The target is a DUF192 domain-containing protein from Kordiimonadales.

Target sequence: MAAFFVLSLLTVSGTVRGDAYNTELVVEKADGSKYAFATELALTTAQRNMGMMFRKKIAPNQGMLFIFKDSDFRRFWMRNTYIPLDIIYLKADGSIINIVANAEPRTDTGRPSEGKAKAVFEIAGGRAEELGIKVGDVIRHALLGNMKAAGSAAADNGR

Starting minibinder sequence: MNEELLRIAIIQNFELGLKDFAEAESKKMQKEIYNFIKMLIKEVKDPELKKELKKEFKKEIKKVKKKE

Computed backbone of the complex, before any changes:
């Protein structure tokens, strides 16, 4: 019953491919190289508050993009979060403000943005260092207005 | 455009929330997920969708309670 209801809603709302609903996000490095992530969205207050809480793992090519209604200084925490995360703060145009690398699980310490953030991108802790993601790079996503809407193609696992 | 993605994301989070609620490893975790689902439903603007999600959540709550 619940599975049938859910399938009906998804079918009416459009096509979803791959795993659960994920959107394409691309990290475009200053040197021109690009890395694709299968990205969940946190668009409401409830979604942003839940974030990555209670997740037991995160794949190297997975992430979560938090989008706020306004640009403001943000403080993210690791409450009820079992896995380490890199917290990447973004301006409205997708440029990186700062990265809080490898945030420690289960800590309530507020980890601040160094400027007014419109969005936040969270990935596996250590992944930003592994790929050399840093200030100067740009996060591209349809909801940031700096990327064309993705087609129905399977996610590229390239680096 | 954003409205369609928001609707899809809400439905996905609701479904994942129901699964996490049923599989919660502690009562504290179960309570946190319950509160998340309640809040998520409150944020739905479409009254028909909100009504359907409330129905599904109530059914899942009864199902989980009977197994405890």
């Amino acid at each position: 019953m619940a599975a049938f209801f859910v399938l009906s809603l998804l079918t009416v709302s459009g096509t979803v491919r791959g795993d659960a609903y994920n959107t394409e996000l691309v990290v475009e490095k200053a040197d021109g190289s690009k890395y694709a992530f299968a990205t969940e969205l946190a668009l409401t207050t409830a979604q942003r508050n839940m974030g990555m809480m209670f997740r037991k793992k995160i794949a190297p090519n997975q992430g979560m993009l938090f989008i706020f209604k306004d640009s403001d200084f943000r403080r993210f925490w690791m409450r009820n979060t079992y896995i380490p995360l890199d917290i990447i703060y973004l301006k409205a145009d997708g440029s990186i403000i700062n990265i809080v690398a490898n945030a420690e699980p289960r800590t309530d310490t507020g980890r601040p943005s160094e400027g007014k953030a419109k969005a936040v991108f969270e990935i596996a802790g250590g992944r930003a260092e592994e790929l050399g993601i840093k200030v100067g790079d740009v996060i591209r996503h349809a909801l940031l207005g700096n990327m064309k809407a993705a087609g129905s193609a399977a996610a590229d696992n390239g680096r | 455009m954003n409205e369609e993605l928001l609707r899809i994301a809400i439905i996905q989070n609701f479904e994942l929330g129901l699964k996490d609620f049923a599989e919660a490893e502690s009562k504290k975790m179960q309570k946190e997920i319950y509160n998340f689902i309640k809040m998520l439903i409150k944020e739905v603007k479409d009254p028909e969708l909100k009504k359907e999600l409330k129905k599904e959540f109530k059914k899942e709550i009864k199902k989980v309670k009977k197994k405890e």

All structures and effects on binding described here are computed rather than measured, so they may be mistaken.

## Mutant 1: Glu43 to Thr

The starting sequence is our first working design. In its second helix, Glu43 becomes Thr. The glutamate hydrogen-bonds to target Thr44 and to the backbone of target Thr45 and Ala46, and rests against those two residues.

The substitution is predicted to impair binding. No reliable bound structure emerges, but threonine is probably too short to reach the same hydrogen-bond partners. We keep Glu43.

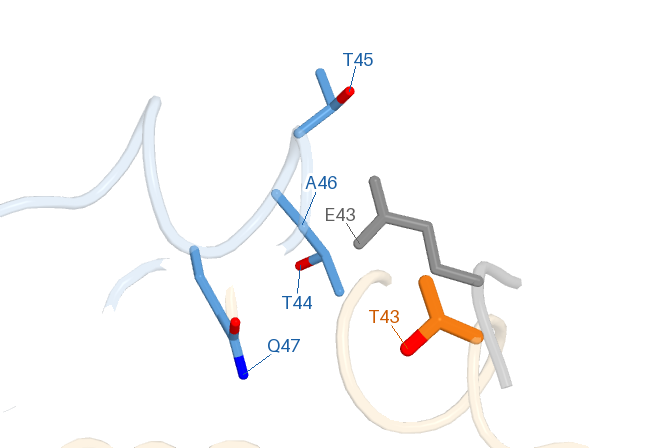
Binder Glu43 (gray) to Thr (orange), with target Thr44, Thr45, Ala46 and Gln47 in blue. Each close-up shows one of several predicted models, with close polar atoms joined by dashes; some don't hold up in repeat predictions, and the text doesn't count them.

## Mutant 2: Ile10 to Tyr

Ile10, in the binder's first helix, only grazes target Thr44 and Gln47. Changing it to Tyr is predicted to impair binding. The mutant's placement on the target is uncertain, though a bulky ring may fit poorly where the compact isoleucine sits. Ile10 stays.

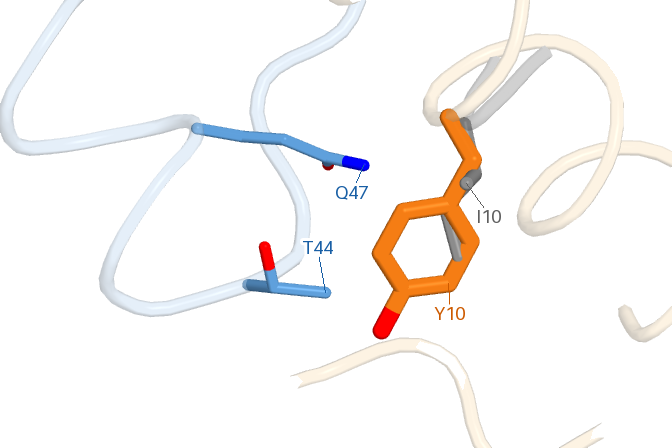
Binder Ile10 to Tyr, beside target Thr44 and Gln47.

## Mutant 3: Phe36 to Leu

Leucine replaces Phe36, a second-helix residue that lies against target Ala46 and Met50. The prediction is impaired binding, so Phe36 is retained. The new contacts cannot be read with confidence; leucine, although hydrophobic, likely covers less of this nonpolar patch than the broad ring does.

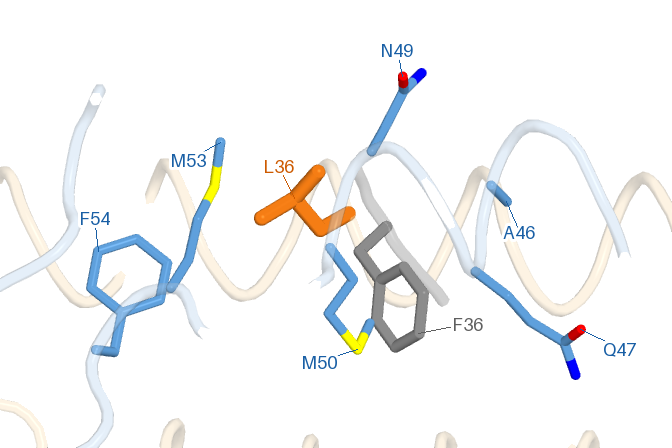
Binder Phe36 to Leu, with target residues including Ala46, Met50 and Phe54.

## Mutant 4: Ile10 to Leu

Binder Ile10, in light contact with target Thr44 and Gln47, now becomes its isomer Leu. This is predicted to impair binding and gives no dependable pose. Since both leucine and tyrosine lose ground, isoleucine's particular shape, branched close to the backbone, may matter more than size alone. We keep it.

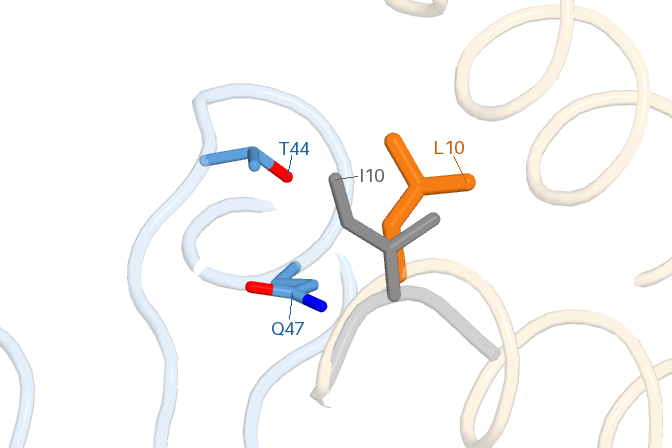
Binder Ile10 to Leu, near target Thr44 and Gln47.

## Mutant 5: Leu40 to Lys

In the second helix, binder Leu40 sits against target Ala46 and Gln47. Lysine in its place is predicted to impair binding and is set aside. The bound arrangement is unclear, but a plausible cost is drawing a charged group out of water into a site suited to a nonpolar side chain.

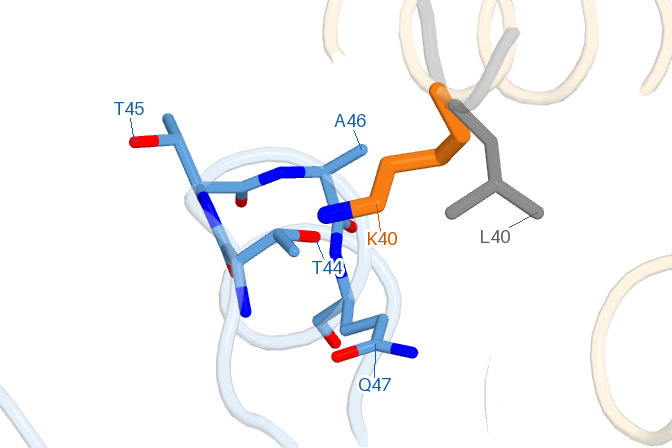
Binder Leu40 to Lys, overlaid on the working design's pose, with target Thr44 through Gln47.

## Mutant 6: Glu56 to Met

Glu56, in the binder's third helix, brushes target Phe5. Substituting Met leaves predicted binding about the same. The binder shifts, and the methionine finds no lasting partner on the target, which may be why its hydrophobicity earns nothing. Glu56 remains.

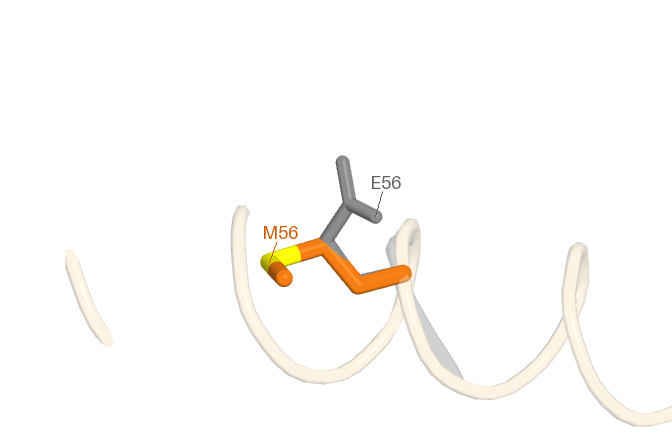
Binder Glu56 to Met, with the earlier binder overlaid on the new pose and no target residue close enough to draw.

## Mutant 7: Glu56 to Gln

Glutamine takes the place of binder Glu56, removing the charge from the side chain that skims target Phe5. Binding is predicted to be essentially unchanged. In a shifted pose, Gln56 rests on target Leu7, but that contact apparently adds little, and the substitution is not adopted.

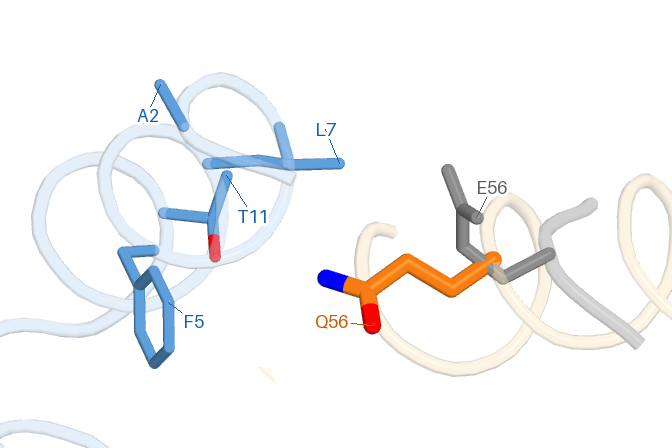
Binder Glu56 to Gln, with target Ala2, Phe5, Leu7 and Thr11.

## Mutant 8: Leu40 to Val

Binder Leu40, which contacts target Ala46 and Gln47, changes to Val. Impaired binding is predicted, with no trustworthy picture of the complex. Valine is nonpolar but shorter, and less comfortable in a helix. Together with the lysine result, this suggests that the site needs both reach and hydrophobicity. Leu40 stays.

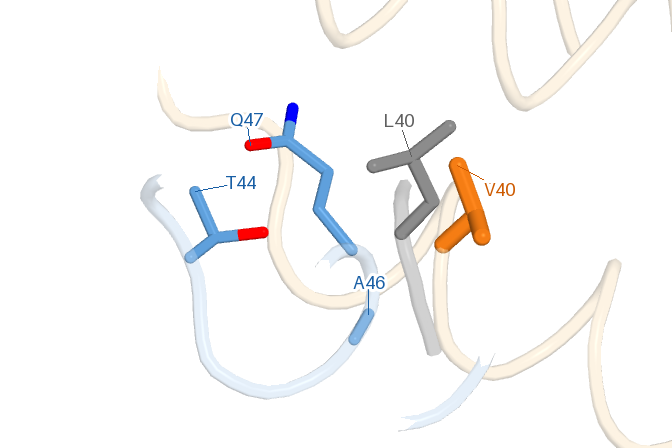
Binder Leu40 to Val, facing target Thr44, Ala46 and Gln47.

## Mutant 9: Glu56 to Leu

Here Leu replaces binder Glu56 and its glancing contact with target Phe5. The predicted effect on binding is negligible. Leu56 makes no consistent target contact, although the pose moves and binder Leu5 picks up target Thr23. With three replacements faring alike, position 56 seems peripheral, and we leave it as glutamate.

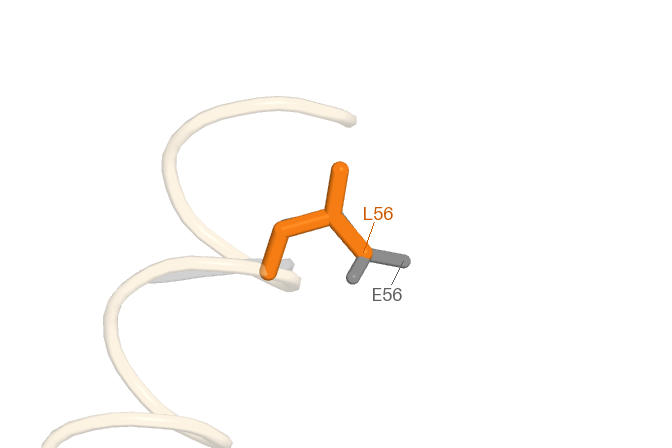
Binder Glu56 to Leu, with the earlier binder overlaid on the new pose and no target residue within drawing range.

## Mutant 10: Gln12 to Thr

In the first helix, binder Gln12 becomes Thr. The glutamine lies against Ala20 and Tyr21 in a target loop and hydrogen-bonds to the backbone of that tyrosine.

This substitution is predicted to improve binding greatly, and the mutant becomes the working design. Thr12 loses the hydrogen bond but still touches both residues, while the binder shifts and its Leu16 gains contacts with target Asp19 and Ala20. The shorter side chain may let the helix settle against the loop, trading one hydrogen bond for broader packing.

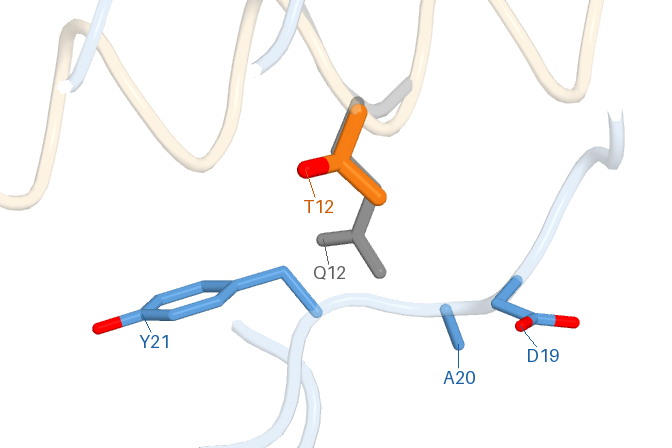
Binder Gln12 to Thr, against target Asp19, Ala20 and Tyr21.

## Mutant 11: Glu15 to Pro

With Thr12 in place, binder Glu15 makes only faint contact with target Val12. Changing this glutamate to Pro is predicted to impair binding severely, and no convincing pose is found. Proline lacks the backbone NH that a helix uses for hydrogen bonding, so it probably distorts the first helix next to Thr12 and Leu16. We keep Glu15.

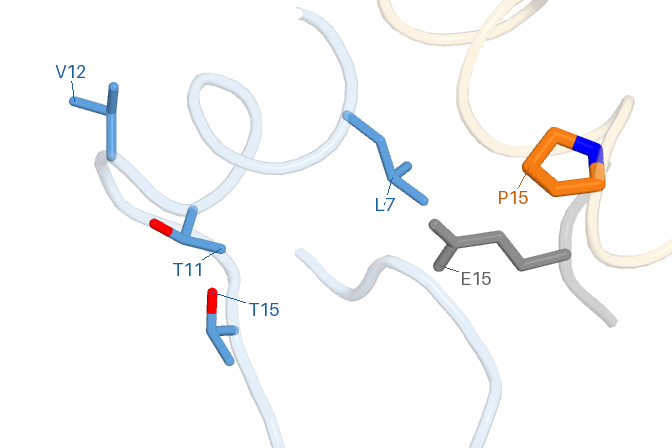
Binder Glu15 to Pro, with target Leu7, Thr11, Val12 and Thr15.

## Mutant 12: Phe36 to Leu, alongside Thr12

Phe36 to Leu is now made in the working design that carries Thr12, where the ring still covers target Ala46 and Met50. It is predicted to impair binding sharply, and again the complex is poorly defined. Better packing along the first helix apparently cannot make up for losing the ring on the second, so Phe36 remains.

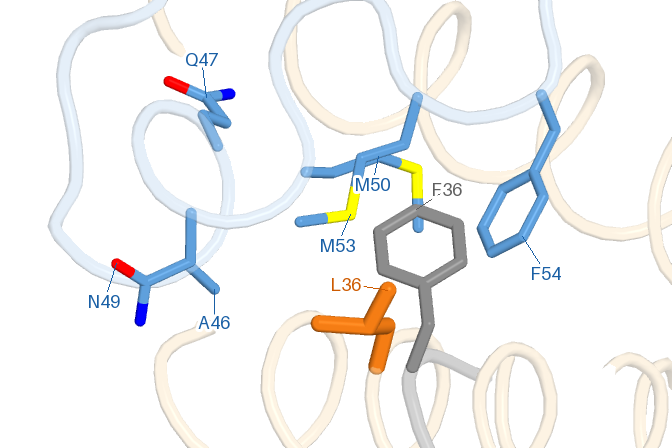
Binder Phe36 to Leu in the Thr12 design, with target residues including Ala46, Met50 and Phe54.

## Mutant 13: Ile8 to Leu

Ile8, in the binder's first helix, leans on target Tyr21. With Leu here, predicted binding hardly changes. The pose adjusts and Leu8 meets the same tyrosine, suggesting that either aliphatic shape can serve, unlike at position 10. The working design keeps Ile8.

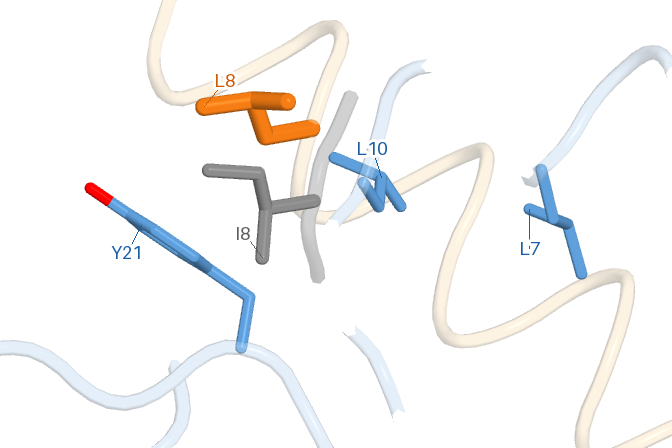
Binder Ile8 to Leu, with target Leu7, Leu10 and Tyr21.

## Mutant 14: Glu3 to Arg

Near the start of the first helix, binder Glu3 has no persistent contact with the target. Reversing its charge with Arg is predicted to leave binding much as it is. Arg3 finds no steady partner either, so the position probably faces solvent. The substitution is not carried forward.

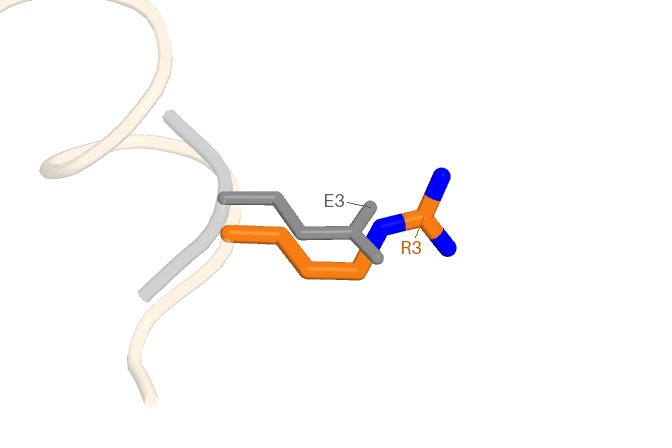
Binder Glu3 to Arg, with no target residue near enough to show.

## Mutant 15: Ala9 to Ser

Serine replaces binder Ala9, a first-helix residue that lightly touches target Tyr21, Leu41 and Gln47.

A large improvement in binding is predicted, and Ser9 joins Thr12 in the working design. The pose shifts, and Ser9 hydrogen-bonds to target Gln47. Serine likely suits this spot because it offers the glutamine's amide a polar partner while adding very little bulk.

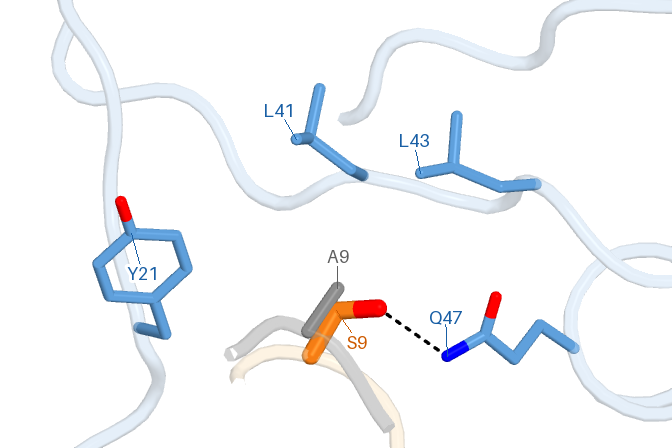
Binder Ala9 to Ser, among target Tyr21, Leu41, Leu43 and Gln47.

## Mutant 16: Glu15 to Tyr

Binder Glu15, which has no stable target contact in the current working design, becomes Tyr. Predicted binding stays roughly level, and Glu15 is kept. The tyrosine does not engage the target either, supporting the idea that proline's cost here comes from the backbone rather than from the lost charge.

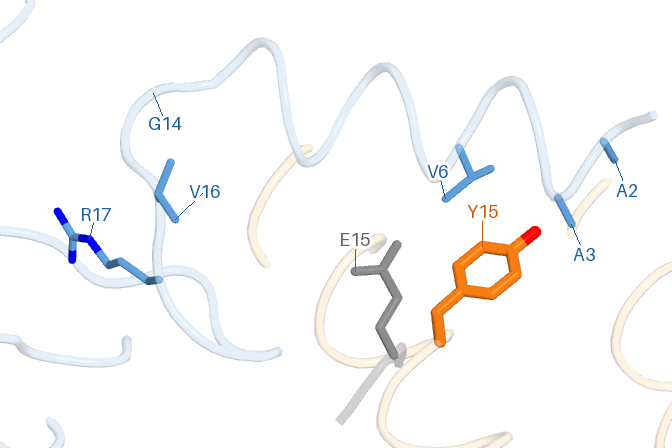
Binder Glu15 to Tyr, with target residues including Val6, Val16 and Arg17.

## What the predictions favor

The best design carries Gln12 to Thr and Ala9 to Ser, and is predicted to bind far better than the start, with a confidently modelled interface.

Final sequence: MNEELLRISIITNFELGLKDFAEAESKKMQKEIYNFIKMLIKEVKDPELKKELKKEFKKEIKKVKKKE

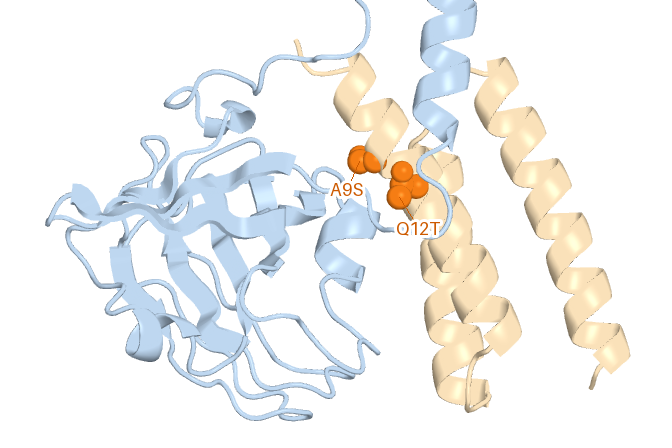
The final complex, with the target in pale blue, the binder in pale orange and its substituted Ser9 and Thr12 side chains as orange spheres.

On the binder's first helix, the predictions favor small hydroxyl-bearing side chains at positions 9 and 12. Ser9 joins binder Asn13 in hydrogen-bonding to target Gln47, while Thr12 fits against target Ala20 and Tyr21. Aliphatic binder residues surround them: Leu5, Ile8 and Leu16 line the target loop from Asp19 to Tyr21, Leu6 meets target Leu43, and Ile10 meets target Thr44.

On the second helix, they favor aromatic Phe36 over target Ala46 and Met50, nonpolar Leu40 against target Ala46 and Gln47, and Glu43, long enough to hydrogen-bond with target Thr44 through Ala46. Binder Met29, Glu32 and Ile33 also gather on target Phe54, and binder Glu25, in the preceding loop, forms a salt bridge with target Lys56, though no mutant tests these.

The substitutions tried at binder positions 3, 8 and 56 offer no predicted gain. The changes to avoid, by these predictions, are proline within the first helix, Leu or Tyr at position 10, smaller side chains at 36, 40 or 43, and lysine at 40.